Biochemist: The target is the 19kDa subunit of RNA polymerase from Ochrophyta, and the binder is a 69-residue minibinder.
Target sequence: MFYVKTLEHEIELEPIHFGQKLRATIVRLLKEEVEGLALANYGFVVNVIEVPEEQIRSGIIEYDTGNVVFYVKYTALLLRPFINEVVDATVAQCNELGFFAYVGPLRIFVSKHSMPEDMFNGFDGERDSWVSDDKEVVIASGCGVRLKIKGRTVEQGNITAIGTIKDNYLGLIDDGSGEAEVM
Starting binder: QSPRAYAEAIAKKYGAKIVVRPGYDEDDDDEEVPINMTPKQFLSYIKSNDSMNPKYKKRQLEALEKELQ

Predicted starting complex, target first:
């Protein structure tokens, strides 16, 4: 789910920025361009951790504008769903088809077919919840659930996933040993 | 510094765990270094990170607090 990696990004600057604050400008623009972005092969950029000074290479002058393209290596914390990974997520909403949960910016759908058999017919439309046959388990908005990633979809500018709670040790996790943990 | 060094610093500061097996943590592990963060640890990471893009940080905090209600 979360991982650290070094990535590269191109920053184009006008000559007005080539003064003493060049590095600070590059780092600011890099963060503005990449933080929060969903990169198709790498996932969501949670945050740029570090831009080592030696990893900012002055690059090619664009002869049309006089701008300089800088090649910036940076280290970031990333968020990417891995198939068969077990994660803890927070339920956002339920409907008659299943429920949506989040891990940060990542939206995960769990269909009713990916729920235990004692929950398959348990949608309560008045409370927007999924309830087990014995009513001991209630999954609703704000609940913590442990789920396994079964699939992911990469779109332009977004990543979504499909999950299941239909295995042992999966499902509701915030109900008994104390208050729900802060995400 | 390598991705591993940063991952170890994050793990130490926030009480998170590096998922990578010890036998693989040399040269091959520096490219992608998994960290197992709980929702609480991730919220703490976002809250304490003053260098993040302020607009993005605000959106992340709002989303995380809404998810925790």
């Amino acid at each position: 789910m979360f991982y650290v990696k070094t990535l590269e990004h191109e920053i184009e600057l006008e000559p007005i920025h080539f003064g003493q604050k060049l590095r600070a400008t590059i780092v600011r623009l890099l963060k503005e361009e990449v933080e929060g972005l969903a990169l198709a092969n790498y996932g969501f950029v949670v945050n740029v951790i570090e831009v080592p000074e030696e990893q900012i290479r002055s690059g090619i002058i664009e002869y049309d504008t006089g701008n300089v393209v800088f090649y910036v290596k940076y280290t970031a914390l990333l968020l990417r769903p891995f198939i068969n990974e077990v994660v803890d997520a927070t339920v956002a909403q339920c409907n008659e088809l299943g429920f949506f949960a989040y891990v940060g910016p990542l939206r995960i759908f769990v269909s009713k077919h990916s729920m235990p058999e004692d929950m398959f017919n348990g949608f309560d439309g008045e409370r927007d919840s999924w309830v087990s046959d014995d009513k001991e388990v209630v999954i609703a908005s704000g609940c913590g659930v442990r789920l396994k990633i079964k699939g992911r979809t990469v779109e332009q500018g977004n990543i979504t996933a499909i999950g299941t709670i239909k295995d042992n040790y999966l499902g509701l996790i915030d109900d008994g040993s104390g208050e729900a943990e802060v995400m | 510094q390598s991705p591993r060094a940063y991952a170890e610093a994050i793990a130490k500061k926030y009480g998170a765990k590096i998922v990578v097996r010890p036998g693989y943590d040399e040269d091959d592990d520096d490219e992608e270094v998994p960290i197992n963060m709980t929702p609480k640890q991730f919220l703490s990471y976002i809250k304490s990170n003053d260098s993040m893009n302020p607009k993005y940080k605000k959106r992340q905090l709002e989303a995380l607090e809404k998810e925790l209600q």
The structures and binding outcomes here are all computed estimates; nothing has been measured. The first candidate is P34F/M37R/N53I. In the parent, P34 on strand 1 only grazes the target's F2 and Y3, loop residue M37 packs against F2 and L77, and loop residue N53 makes a backbone H-bond to E35. What happens?

Structural biologist: The candidate is predicted to impair binding severely, so the parent stays. The model no longer settles on a reliable placement, which leaves no new contacts to read. One plausible contributor is M37R, which puts a charge where a greasy side chain met F2 and L77.

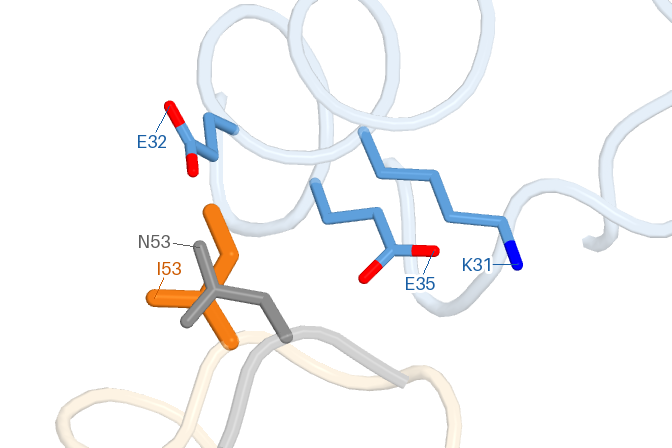
Close-up of N53I, with the old side chain in gray, the new one in orange and the target's K31, E32 and E35 in blue. These views use one predicted model apiece and draw its polar contacts as dashes; the text goes by what most predictions agree on, which may be fewer bonds.

Biochemist: Next is P34H/N53S/A63E/E67Q. P34 and N53 are as before. On helix 3, A63 has no steady target contact, while E67 packs on the target's T90.

Structural biologist: This one is predicted to improve binding, and it becomes the parent. H34 now packs on Y3 and F82, and S53 keeps the backbone H-bond to E35. E63 still touches nothing steadily. Q67 packs on Y102 and its side chain H-bonds to the backbone of G104. A neutral, polar side chain probably suits that spot, though the four swaps came together.

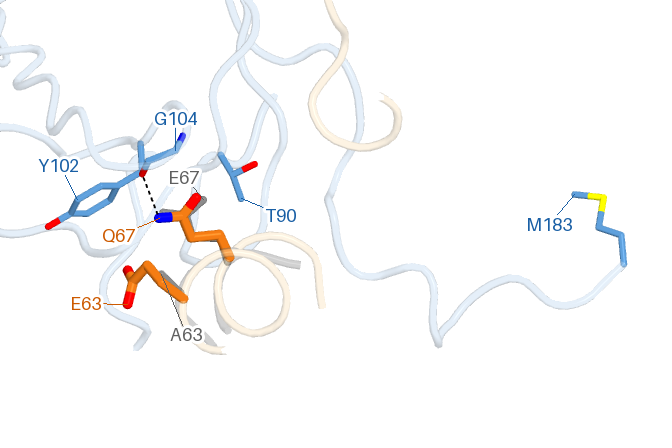
Close-up of E67Q and A63E near the target's T90, Y102 and G104.

Biochemist: Now E32R/F42W/Y56L. Loop residue E32 packs on the target's Y3 and K5 and forms a salt bridge with K5. F42, on helix 2, packs on F2 and V46. Y56, on helix 3, packs on E35, G36 and V46, and its side chain H-bonds to the backbone of V45 and V46.

Structural biologist: Binding is predicted to be impaired, and the parent is kept. R32 packs on Y3 and F82 but sits close to the target's R80, a like charge. W42 keeps F2 and V46 and adds G104 and P105, whereas L56 holds only E35. The charge reversal at 32 is a likely cost, given K5 and R80 nearby.

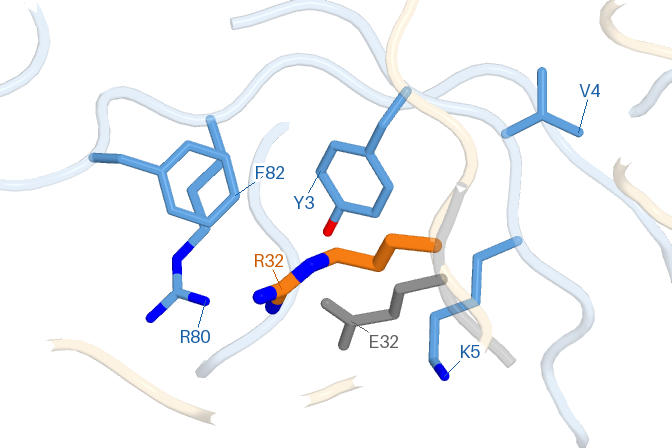
Close-up of E32R with the target's Y3, V4, K5, R80 and F82.

Biochemist: What about D25E/F42L? D25 is a loop residue without a steady target contact, and F42 packs on the target's F2 and V46.

Structural biologist: The calculation sees essentially no change, so the parent stays. E25 remains free of the target. L42 keeps F2 but gives up V46, and M37 loses L77. Leucine is still greasy, which may be why the loss of contact costs so little.

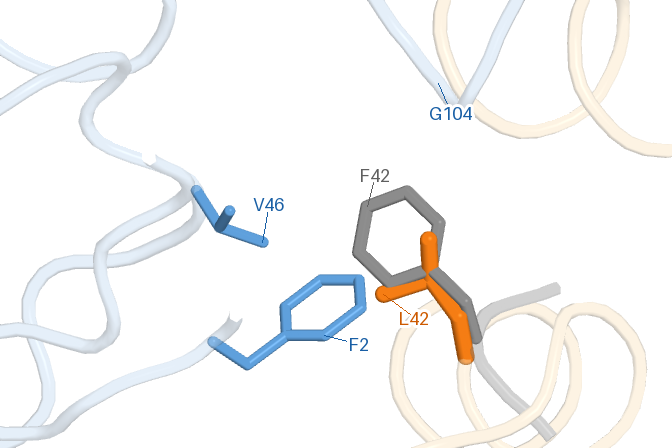
Close-up of F42L with the target's F2, V46 and G104.

Biochemist: Then K40R/Q60L. K40 is on helix 2 and Q60 on helix 3, and neither touches the target steadily.

Structural biologist: The pair is favored by the calculation and becomes the parent. R40 still reaches nothing, and L60 only brushes the target's P105. Elsewhere, S53 gains a further H-bond to E35, while Y56 loses its H-bond to the backbone of V45. Those contacts don't really explain the gain.

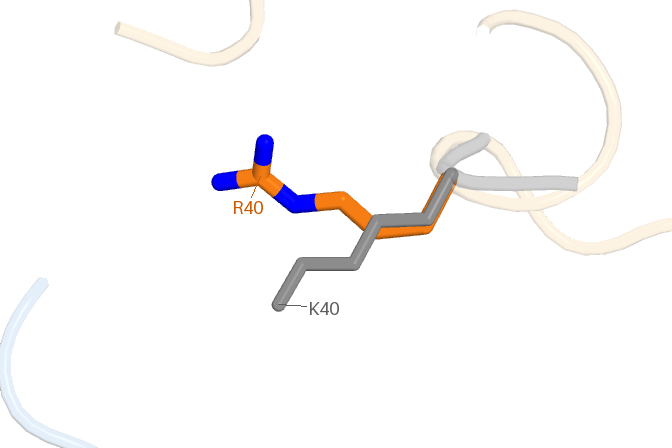
Close-up of K40R, where no target residue lies close enough to be drawn.

Biochemist: Y45I/Q67L comes next. Y45, on helix 2, H-bonds to the target's N47 and packs on N47 and L77. Q67 packs on T90 and Y102 and H-bonds to the backbone of G104.

Structural biologist: A large loss is predicted, and the parent is unchanged. I45 just grazes L77, and L67 keeps only Y102. Neither new side chain can H-bond, so the lost polar contacts with N47 and G104 probably matter, though their shares can't be separated.

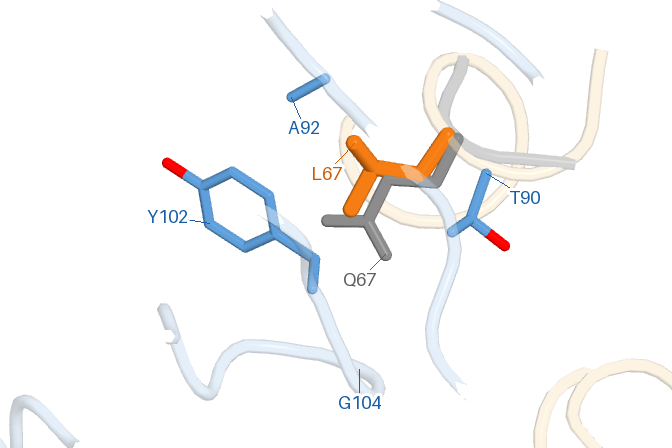
Close-up of Q67L with the target's T90, A92, Y102 and G104.

Biochemist: Consider Y6F/I35V/Y56E/L64F. Y6, on helix 1, packs on the target's I49, E50 and T75. I35, on strand 1, pairs with F2 through a backbone H-bond. Y56 packs on E35 and G36 and H-bonds to the backbone of V46, and L64, on helix 3, lightly meets G104.

Structural biologist: The calculation strongly disfavors it, and the parent stays. F6 and V35 keep their contacts, and F64 loses its slight one. E56 still packs on E35 and G36 but without the H-bond. An acid set against the target's E35 is the likeliest problem.

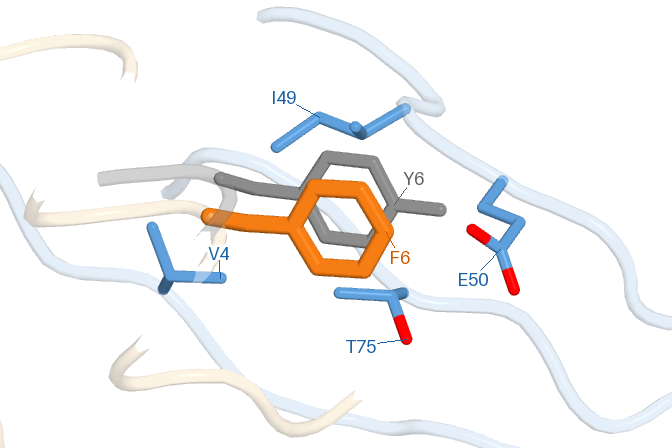
Close-up of Y6F with the target's V4, I49, E50 and T75.

Biochemist: And A7I/S51P/Q67I? A7, on helix 1, packs on the target's V4. Loop residue S51 makes a backbone H-bond to K31, and Q67 contacts T90, Y102 and the backbone of G104.

Structural biologist: Binding is predicted to suffer badly, so the parent holds. The binder shifts on the target. I7 packs on Y3 and V4, P51 keeps its backbone H-bond, and I67 keeps T90 and Y102 but not the H-bond to G104. E32 also loses K5. The bulkier I7 may help drive the shift.

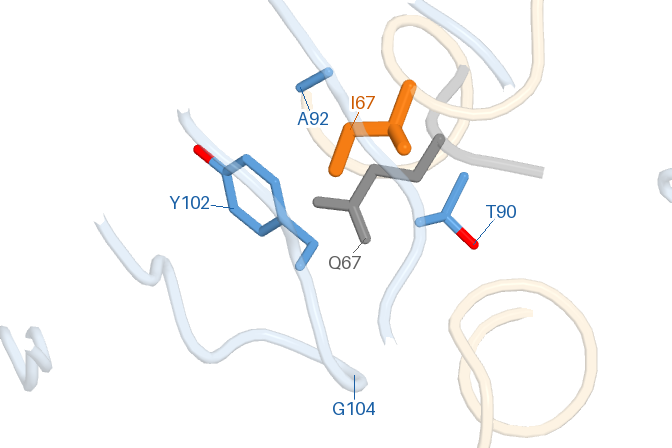
Close-up of Q67I with the target's T90, A92, Y102 and G104.

Biochemist: Next, F42M/N49L/L60E. F42 now packs on the target's F2, V46 and L79, loop residue N49 H-bonds to N47, and L60 brushes P105.

Structural biologist: This is another large predicted loss, and the parent remains. M42 holds only F2, L49 packs on N47 without the H-bond, and E60 touches P105 as lightly as before. Trading polar asparagine for leucine beside N47 probably hurts, as may the thinner packing at 42.

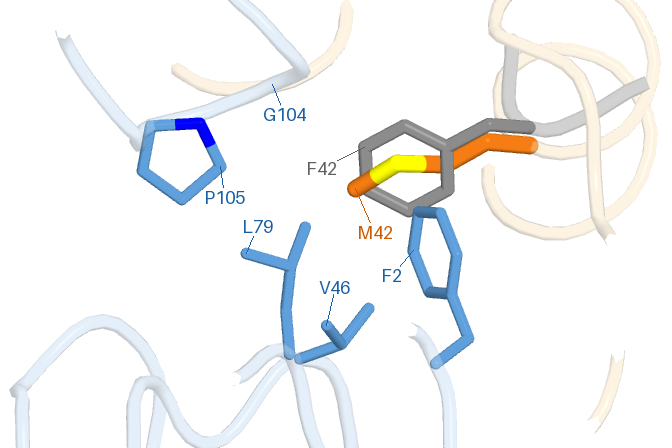
Close-up of F42M with the target's F2, V46, L79, G104 and P105.

Biochemist: R21K/E31K/V33T/F42Y follows. Loop residue R21 packs on the target's F82, and E31, also in a loop, grazes V4 and K5. V33, on strand 1, has a backbone H-bond with V4, and F42 packs on F2, V46 and L79.

Structural biologist: It is predicted to impair binding, and the parent is kept. K21 loses the target, K31 only grazes V4, and T33 retains its backbone H-bond. Y42 exchanges L79 for G104. Turning residue 31 positive near the target's K5 is a plausible cost.

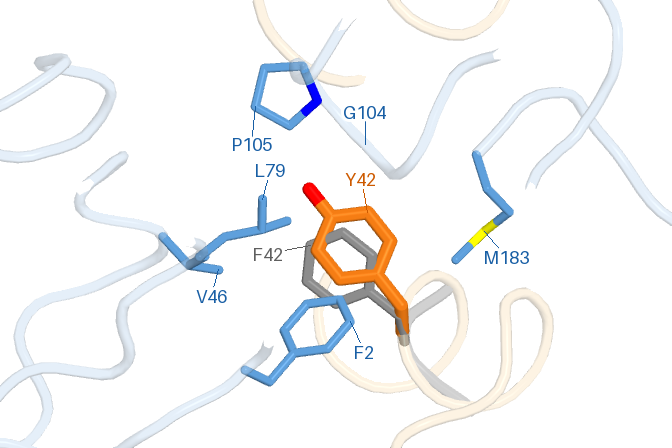
Close-up of F42Y with the target's F2, V46, L79, G104 and P105.

Biochemist: How does D30N/E32L/L60P do? D30, in a loop, makes a backbone H-bond to the target's K5. E32 packs on Y3 and K5 with a salt bridge to K5, and L60 skims P105.

Structural biologist: Far worse by prediction, so the parent stays. The pose shifts: N30 loses the target, L32 packs on Y3 and F82, and P60 packs on G104 and P105. V33 also loses its backbone H-bond with V4. Leucine cannot replace the charge that paired with K5.

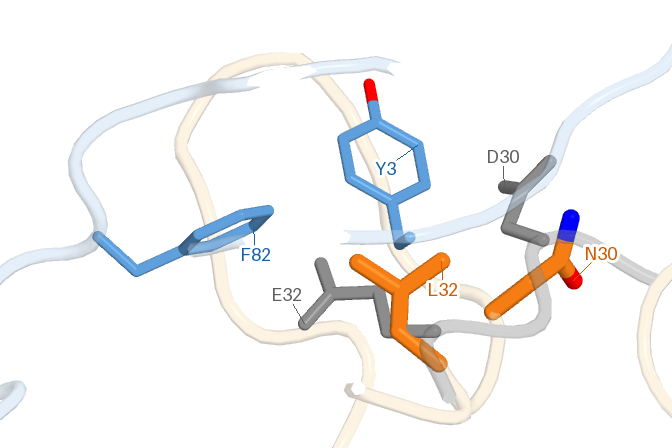
Close-up of E32L and D30N with the target's Y3 and F82, the old binder laid onto the new pose.

Biochemist: Now M37Y/Y45F/M52L. M37 packs on the target's F2 and L77, Y45 H-bonds to N47 and packs on N47 and L77, and loop residue M52 packs on N47.

Structural biologist: The candidate is strongly disfavored, and the parent survives. Y37 keeps F2 but not L77, and L52 still packs on N47. F45 preserves the packing but, lacking a hydroxyl, not the H-bond. That probably contributes, alongside E32 losing its packing on Y3 and K5.

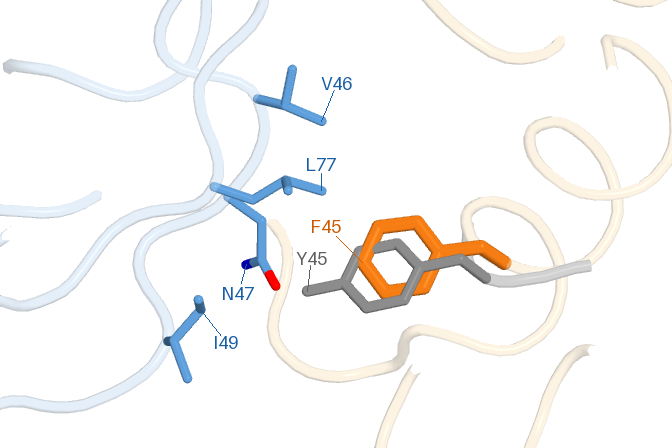
Close-up of Y45F with the target's V46, N47, I49 and L77.

Biochemist: I35V/Y45N/I46T revisits residue 45. I35 pairs with the target's F2 by backbone, Y45 has its contacts with N47 and L77, and I46, on helix 2, lightly touches V46.

Structural biologist: Binding is again predicted to drop sharply, leaving the parent in place. V35 keeps its backbone H-bond, T46 loses its light contact, and N45 only skims L77. Asparagine is polar but small and not aromatic, so it probably can't fill tyrosine's place.

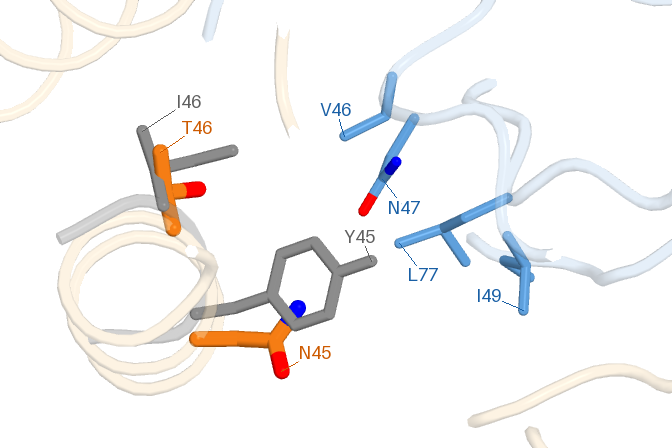
Close-up of Y45N and I46T with the target's V46, N47, I49 and L77.

Biochemist: Then Y6L/P39L/S51N. Y6 packs on the target's I49, E50 and T75. P39, on helix 2, just meets D88, and S51 makes its backbone H-bond to K31.

Structural biologist: The calculation favors this candidate, which becomes the parent. L6 keeps all three contacts, N51 keeps the backbone H-bond, and L39 now packs on V103. Q1 also gains a backbone H-bond to E50. The greasy match between L39 and V103 may help, but no swap is isolated.

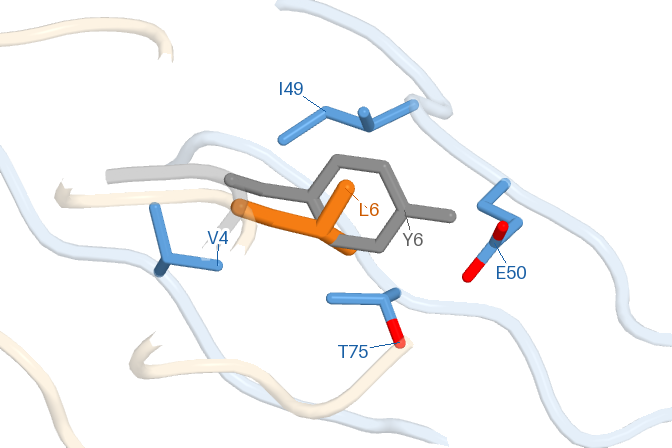
Close-up of Y6L with the target's V4, I49, E50 and T75.

Biochemist: What of R21H/N51H/Q67I? R21 now packs on the target's F82 and E85 and forms a salt bridge with E85. N51 has its backbone H-bond to K31. Q67 packs on T90, Y102 and G104, with H-bonds to T90 and G104.

Structural biologist: A large loss is predicted, and the parent stands. H21 loses the target, H51 keeps its H-bond, and I67 retains only Y102. E32 also lets go of K5. Isoleucine's lack of a polar group probably counts against it here.

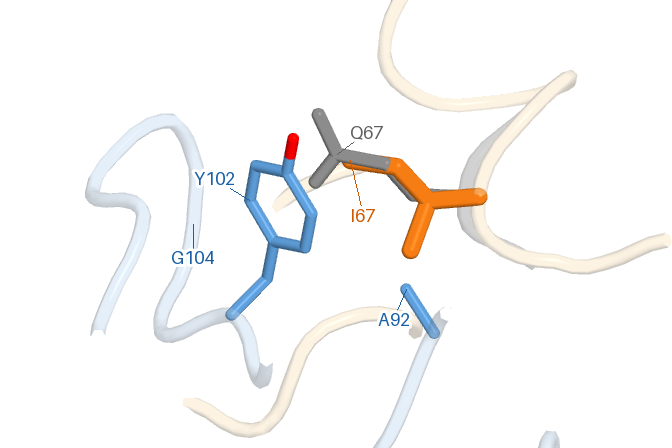
Close-up of Q67I with the target's A92, Y102 and G104, the old binder laid onto the new pose.

Biochemist: Last, Q1P/R21L/H34F/L39P. Q1, in a loop, makes a backbone H-bond to the target's E50. R21 contacts F82 and E85, H34 packs on Y3 and F82, and L39 packs on V103.

Structural biologist: It is predicted to impair binding, so the parent is kept. P1 packs on E50 without the H-bond, L21 keeps F82 but not E85, F34 matches H34's contacts, and P39 touches nothing. Losing the charge pairing with E85 is one likely cost.

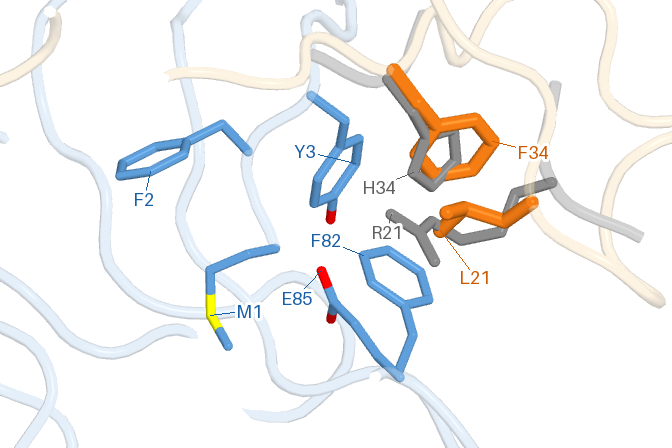
Close-up of H34F and R21L with the target's M1, F2, Y3, F82 and E85.

Biochemist: So which design finishes best?

Structural biologist: The parent carrying Y6L/P39L/S51N on top of the two earlier improvements, predicted to bind far better than the start.
Final binder: QSPRALAEAIAKKYGAKIVVRPGYDEDDDDEEVHINMTLRQFLSYIKSNDNMSPKYKKRLLEELEKQLQ

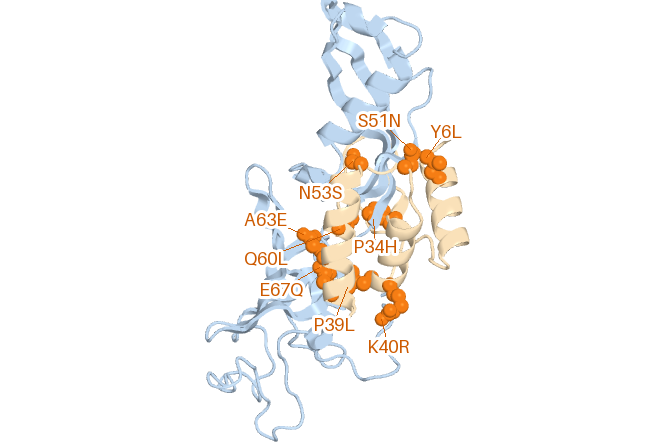
The whole final complex, with the target pale blue, the binder pale orange and the side chains that differ from the start shown as orange spheres.

Biochemist: What does this target want from a binder?

Structural biologist: The predictions favor a strand whose backbone pairs with the target's F2 and V4, through I35 and V33. Beside it, they favor an acid at 32 for K5 and an arginine at 21 for E85; every replacement tried at either position came in a losing candidate. Tyrosine at 45 looks important, since it both packs and H-bonds at N47, and isoleucine, phenylalanine and asparagine all accompanied large losses. At 67, glutamine is favored over leucine or isoleucine, because it can pack and still H-bond to G104.

Greasy side chains suit 6, 37, 39 and 42. Leucine does well at 6 and 39, and at 42 it roughly equals phenylalanine. Tyrosine at 56 fits better than leucine or glutamate.

Avoid positive charge near K5 and R80, an acid facing E35, and purely greasy residues where N47 or G104 offers an H-bond. Hold all this with some doubt: the swaps always came in groups, so no single one is proven responsible.